The target is an ASCH domain-containing protein from Streptomyces.

Target sequence: MGASRMSVATLPGGDWIRGITIRQPWATCILAGKNPENRPVHWPWRGRVLIHAGKKKPEPAVLRDPLVAPAIRGRELHLGAVIGVARLTGCHLDQGPEQCTSPWAERGAHHLVLADVQELALPVPATGALPAWKPTPDLLVQVFQQLPDFRP

Starting minibinder sequence: NNEREERRAYLEDFLEDVQNEYEGNLEIAKEAKAEGASEEQMQAYANSARGYERLIAKIKDQIAAL

Backbone model:
Amino acid sequence: MGASRMSVATLPGGDWIRGITIRQPWATCILAGKNPENRPVHWPWRGRVLIHAGKKKPEPAVLRDPLVAPAIRGRELHLGAVIGVARLTGCHLDQGPEQCTSPWAERGAHHLVLADVQELALPVPATGALPAWKPTPDLLVQVFQQLPDFRP
Amino acid sequence: NNEREERRAYLEDFLEDVQNEYEGNLEIAKEAKAEGASEEQMQAYANSARGYERLIAKIKDQIAAL
């Protein structure tokens, strides 16, 4: 079969790394297995990502959510810091509950598919931006020191 | 009334976040172009930018209707 491959929007080059900022408690939920991450608009790129917990304090009602509460139990909700890494492997519009059974999936949202999520032992303070941002070399050194296999 | 004022505040905050995402996406696209992104990749960035533009316009319409 000589079928060609699908055209997929990706980052140019294989070693592009971006921080992505996520409001707590959702960033910590990712460390606990939350997948997908939900966005209002399709993301056209893929690659290695630093999971950055934003500086905004979590909404108290969200902390009591029956899905969220067990995920964050025993975990510190760091603010303004990179708390983990992952690979962003896909983005698709919600296909409904029959096609995606994750309790974390928002109906009608675009779903960022994350793989190989790894927690940093020592969160690294950083200022982020939406939707994603270019990490400084110093930040990358600190991340790679903790997670050398994440290095491209 | 207070409900209208609360709705306006919510929408204005959401609009600000979406506008920031839009601008960040434009910067990512510019970097990708400078690094040699293919025509297909650049079209995907353009489609995403159009998505942000539509969402921003929708939020602005909702604010104007209050």
């Amino acid at each position: 079969m000589g079928a060609s491959r699908m055209s997929v929007a990706t980052l140019p080059g294989g070693d592009w790394i971006r921080g992505i900022t996520i409001r707590q408690p959702w960033a910590t939920c990712i460390l606990a297995g939350k997948n997908p991450e939900n966005r209002p608009v399709h993301w056209p790129w893929r690659g290695r990502v630093l999971i950055h917990a934003g500086k905004k304090k979590p909404e108290p009602a969200v902390l009591r959510d029956p899905l969220v509460a067990p995920a964050i139990r025993g975990r510190e909700l760091h603010l303004g810091a990179v708390i983990g890494v992952a690979r962003l492997t896909g983005c698709h519009l919600d296909q409904g509950p029959e096609q995606c059974t994750s309790p974390w999936a928002e109906r009608g949202a675009h779903h960022l598919v994350l793989a190989d999520v790894q927690e940093l032992a020592l969160p690294v303070p950083a200022t982020g931006a939406l939707p994603a941002w270019k990490p400084t070399p110093d930040l990358l050194v600190q991340v790679f020191q903790q997670l050398p296999d994440f290095r491209p | 009334n207070n409900e209208r004022e609360e709705r306006r505040a919510y929408l204005e905050d959401f609009l600000e976040d979406v506008q920031n995402e839009y601008e960040g996406n434009l910067e990512i696209a510019k970097e990708a172009k400078a690094e040699g992104a293919s025509e297909e990749q650049m079209q995907a960035y353009a489609n995403s930018a159009r998505g942000y533009e539509r969402l921003i316009a929708k939020i602005k319409d909702q604010i104007a209707a209050l």

All structures and binding outcomes here were computed, not measured, so each is a prediction.

## Step 1: Glu31Met + Gln41Val

Binder Glu31 lay against target Trp16 and formed a salt bridge with Arg18, while binder Gln41 grazed target Thr10, Leu11 and Pro12. The predicted effect of the pair was weaker binding. Met31 still met Trp16, but the salt bridge was gone, and binder Ile28 and Glu35 lost packing. The missing charge may have mattered, though neither substitution was isolated.

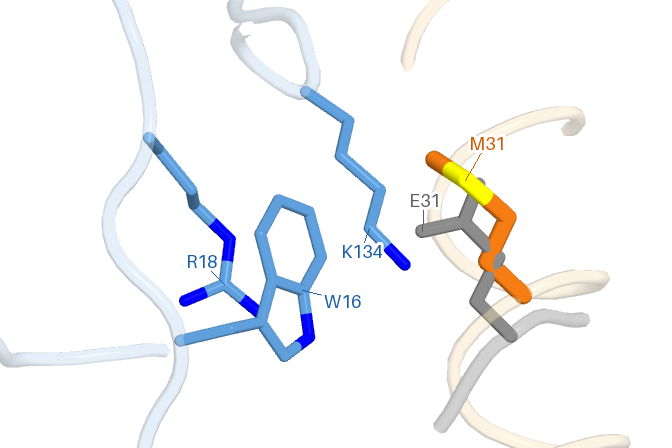
Glu31Met, with the old side chain gray, the new one orange, and target Trp16, Arg18 and Lys134 blue. Each close-up shows one of several predicted models, with close polar atoms joined by dashes; the text counts only contacts that most of the models share.

## Step 2: Gln41Leu

Consider leucine in place of binder Gln41, at the edge of target Thr10 to Pro12. It left predicted binding about the same. Leu41 reached target Pro44, but packing on target Trp16 and Trp45 thinned elsewhere, perhaps cancelling the gain.

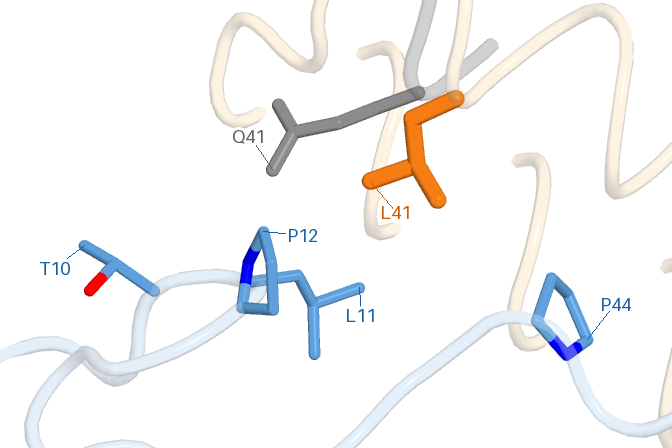
Gln41Leu with target Thr10, Leu11, Pro12 and Pro44.

## Step 3: Gly51Met

Binder Gly51 only brushed target Val41. With methionine there, computed binding went down against the best design so far. Met51 rested on target Val41 and His42, so the contacts did not explain the loss.

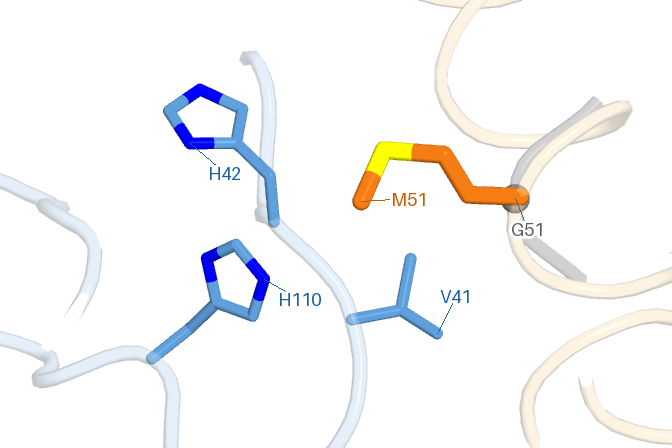
Gly51Met with target Val41, His42 and His110.

## Step 4: Glu31Met + Gln41Ser

Binder Glu31, the partner of target Trp16 and Arg18, again became methionine, now with serine replacing the peripheral Gln41. The expected result was weaker binding. Ser41 skimmed target Ala9 and Thr10, the salt bridge vanished, and binder Glu35 lost its hold on Trp16. Both Met31 designs had fallen behind, which suggested, without proving, that the carboxylate was useful.

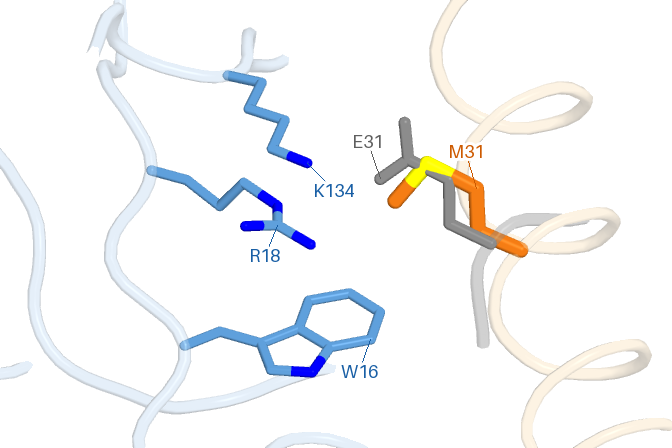
Glu31Met with target Trp16, Arg18 and Lys134.

## Step 5: Asp17Leu + Ala44Tyr

Take binder Asp17, which paired with target Lys56 and touched Leu130, and binder Ala44, which grazed target Pro44. Replacing both made little difference to predicted binding. Leu17 held no lasting contact, and Tyr44 hardly reached Pro44. New packing of binder Phe14 on target Pro40 and binder Leu55 on target Val41 may have offset the lost salt bridge.

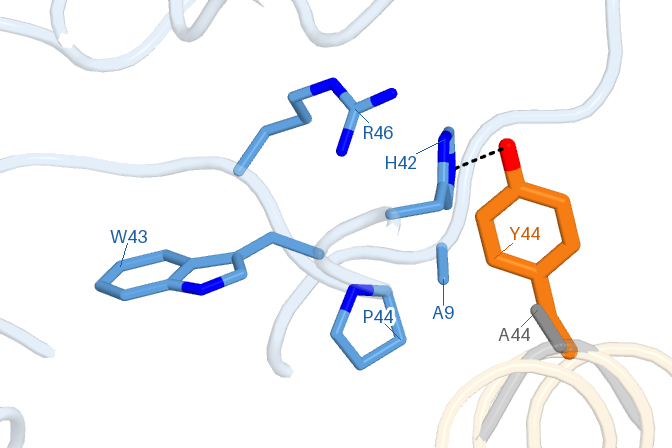
Ala44Tyr with target His42, Trp43 and Pro44.

## Step 6: Glu21Ile + Ala37Lys

Binder Glu21 formed a salt bridge with target Arg39 and leaned on Pro131; Ala37, in the binder's loop, brushed target Pro12. With both replaced, modelled binding fell far below the best design so far. The binder could not be placed reliably. Losing the charge opposite Arg39 was a plausible cause, though this pair could not establish it.

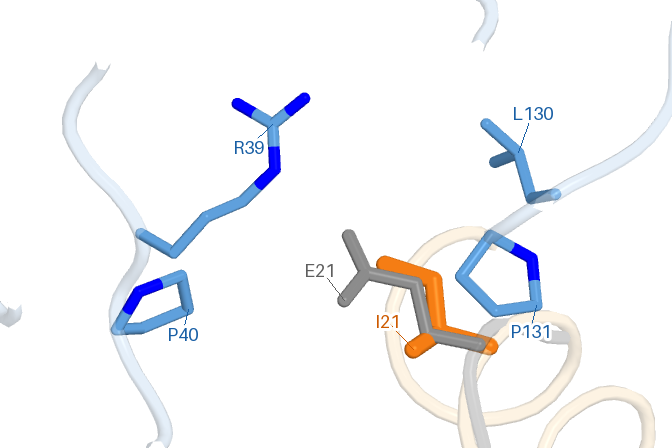
Glu21Ile with target Arg39, Pro40, Leu130 and Pro131.

## Step 7: Asn25Asp + Gln41Tyr

Binder Asn25 lightly touched target Pro44 and Pro131, and binder Gln41 bordered target Thr10 to Pro12. The predicted effect was much weaker binding. No dependable arrangement emerged, so contacts could not show whether the new charge or the bulky ring was responsible.

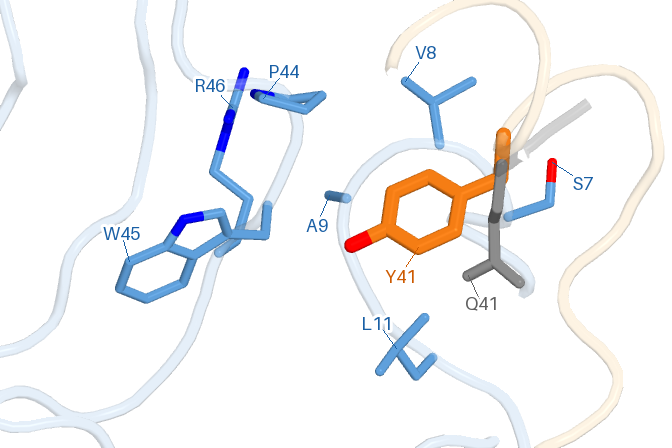
Gln41Tyr with target Ala9, Leu11, Pro44 and Trp45.

## Step 8: Ala32Trp + Leu55Trp

Consider tryptophans at binder Ala32, which sat against target Trp16, and binder Leu55, which sat against target Pro40. They hurt predicted binding badly and left the binder's position uncertain. Either large ring may have crowded a site suited to a smaller side chain.

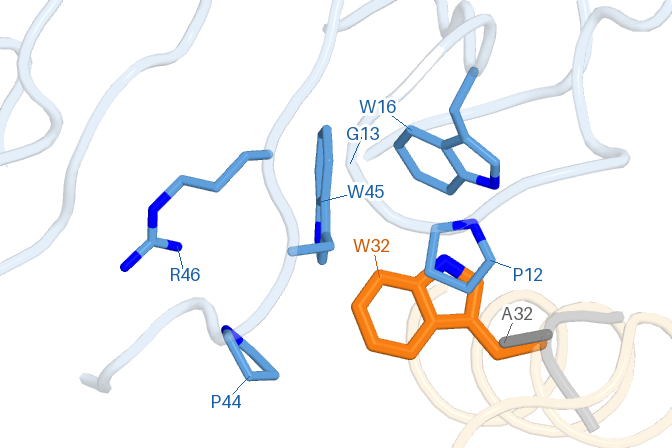
Ala32Trp with target Pro12, Trp16 and Trp45.

## Step 9: Asn20Arg

Binder Asn20 made glancing contact with target Leu130 and Pro131. With arginine, computed binding stayed about level with the best design so far. Arg20 merely grazed Leu130, apparently finding no partner for its charge.

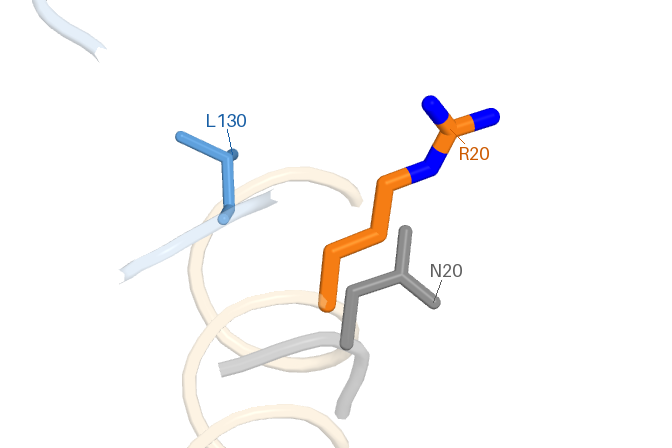
Asn20Arg with target Leu130.

## Step 10: Glu21Ile

Binder Glu21, which engaged target Arg39 and Pro131, was now replaced alone. The expected effect was far weaker binding, and no reliable complex was obtained. This substitution was therefore enough for a large loss, probably because isoleucine cannot pair with a positively charged arginine.

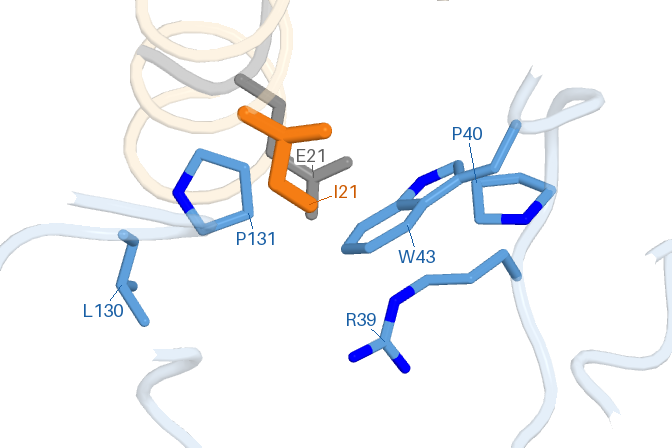
Glu21Ile with target Arg39, Trp43 and Pro131.

## Step 11: Gly24Ser

Take Gly24, in the binder's first helix, which scarcely reached target Pro131. Serine there helped predicted binding greatly and was the first substitution carried forward. Ser24 packed against target Leu130 and hydrogen-bonded to the backbone of Ala132, while binder Leu55 gained contact with target Val41. The small hydroxyl group probably suited this close approach to the target's loop, and replacing flexible glycine may also have steadied the helix.

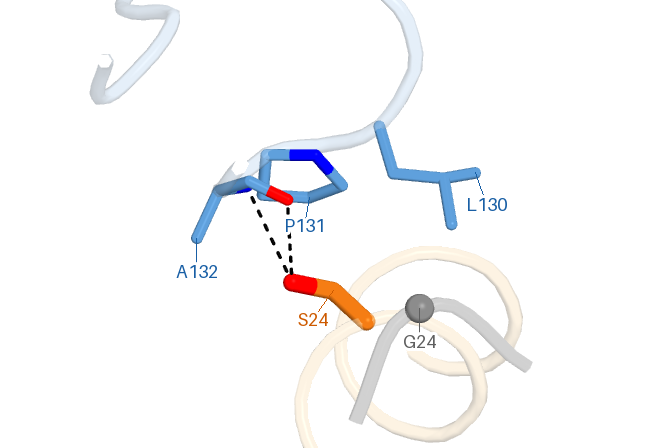
Gly24Ser with target Leu130, Pro131 and Ala132.

## Step 12: Glu35Ile + Ser48Ile

In the Ser24 design, binder Glu35 brushed target Pro12, while binder Ser48 hydrogen-bonded to the backbone of target His42 and touched Pro44. With two isoleucines, predicted binding dropped far below the best design so far. The binder had no clear placement. Isoleucine lacks serine's hydroxyl, a possible cause, though the substitutions were not separated.

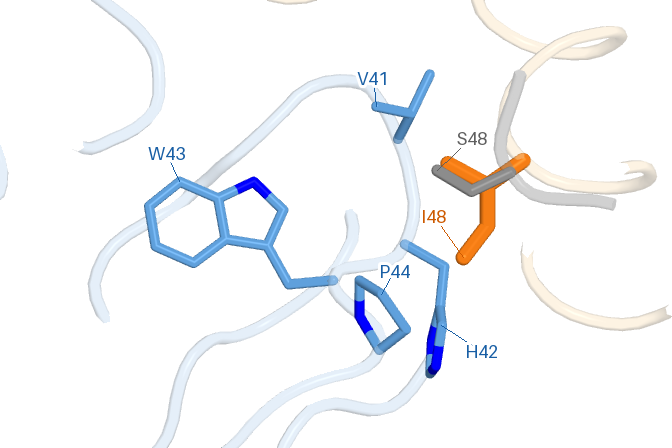
Ser48Ile with target Val41, His42, Trp43 and Pro44.

## Step 13: Phe14Ala + Glu21Ile

Binder Phe14 skimmed target Pro40, and binder Glu21 still engaged target Arg39 and Pro131. The computed effect was much weaker binding, with no trustworthy complex. Glu21Ile had done this alone before, so the lost salt bridge probably sufficed, even with Ser24 present.

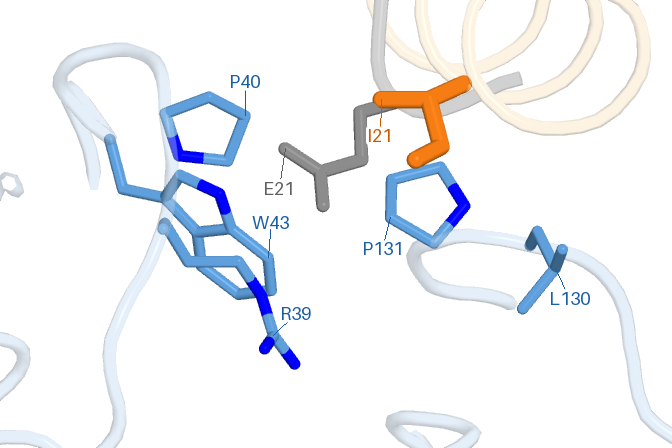
Glu21Ile with target Arg39, Pro40 and Pro131.

## Step 14: Phe14Glu + Ala44Trp

Consider two light contacts, binder Phe14 with target Pro40 and binder Ala44 with target Pro44. Replacing these binder residues hurt predicted binding severely. Glu14 made no stable contact, while Trp44 settled on target Ala9. These modest contact changes did not explain so large a loss.

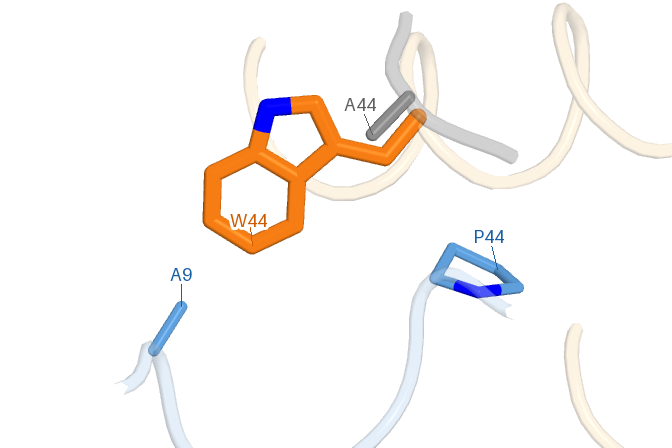
Ala44Trp with target Ala9 and Pro44.

## Step 15: Leu55Asp

Leu55, in the binder's second helix, covered target Pro40 and Val41. With aspartate, modelled binding went sharply down against the best design so far, and the binder could not be positioned with confidence. A short, charged side chain is costly to bury and probably suited this nonpolar patch poorly.

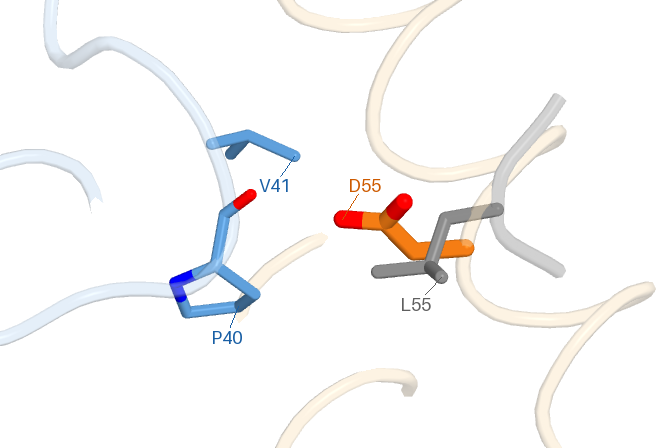
Leu55Asp with target Pro40 and Val41.

## Step 16: Asn20Arg

With Ser24 in place, binder Asn20 rested against target Leu130 and Pro131. Arginine was predicted to make binding neither clearly stronger nor weaker. Arg20 kept Pro131 and hydrogen-bonded to the backbone of target Ala129. However, binder Asn25 lost its hydrogen bond to target Trp45 and binder Leu55 left target Val41, so gains and losses may have balanced.

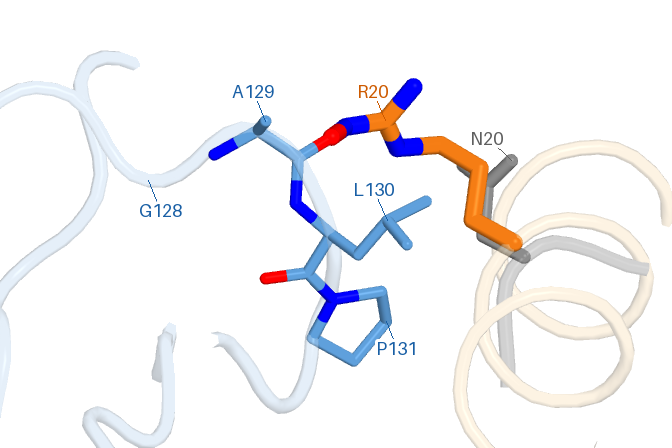
Asn20Arg with target Ala129, Leu130 and Pro131.

## Step 17: Ala32Gly + Tyr45Trp

Take binder Ala32, by now without a steady target contact, and binder Tyr45, which lay on target Pro44 and Trp45. Replacing them hurt predicted binding. The new tryptophan kept only Pro44, and Gly32 stayed out of contact. Binder Glu21 gained a hydrogen bond to target Trp43, but binder Leu55 lost target Val41. Poorer aromatic fit or a helix loosened by glycine could have been the cause.

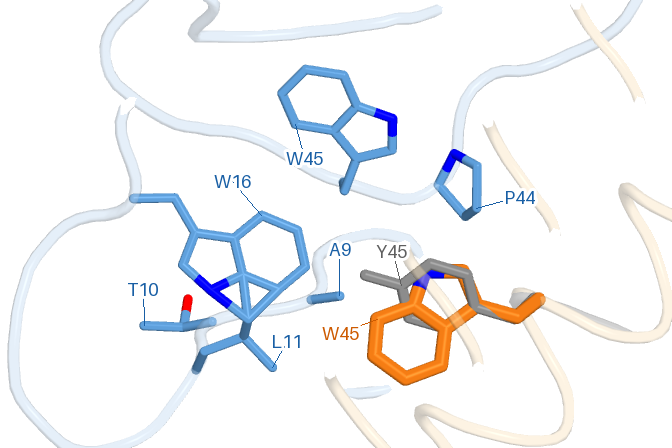
Binder Tyr45Trp with target Trp16, Pro44 and Trp45.

## Step 18: Asn20Gly + Gly51Asp

Binder Asn20 lay against target Leu130 and Pro131, and binder Gly51 grazed target Val41. With this pair, predicted binding went up against the best design so far, and both substitutions were kept. Gly20 made only faint contact, binder Glu23 reached Leu130, and Asp51 packed on Val41 as binder Leu55 left it. This repacking may have helped, but neither substitution could be credited alone.

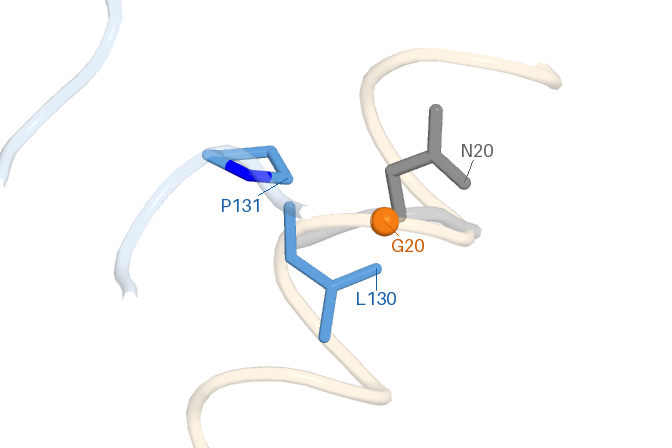
Asn20Gly with target Leu130 and Pro131.

## The resulting design

The best design overall carried Asn20Gly + Gly24Ser + Gly51Asp. It had a confidently modelled interface and was predicted to bind far better than the start.

Final sequence: NNEREERRAYLEDFLEDVQGEYESNLEIAKEAKAEGASEEQMQAYANSARDYERLIAKIKDQIAAL

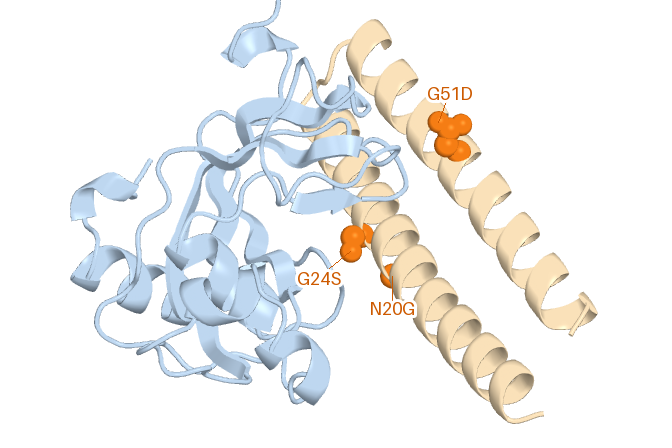
The final complex, with the target pale blue, the binder pale orange and the side chains changed from the start as orange spheres.

## What this target wants

On the binder's first helix, the predictions favored glutamate at 21 opposite target Arg39 and a small hydrogen-bonding serine at 24 beside the backbone of target Ala132. Less directly, they supported glutamate at 31 for target Arg18. Binder Asn25 hydrogen-bonded to target Trp45, and binder Ile28 supplied nonpolar packing against target Trp16 and Trp45.

On the second helix, the favored designs met the target's Pro40 to Trp45 loop with aromatic Tyr45 and Tyr52, a small polar Ser48 and a hydrophobic Leu55. Of these, only Leu55 was tested alone. Binder Asp51 was favored together with Gly20.

The predictions argued against isoleucine at binder position 21, aspartate at 55 and methionine at 51, and every pair that introduced tryptophan lost ground. Overall, they favored keeping the charge pairs with the target's arginines and adding small, well-placed groups over adding bulk.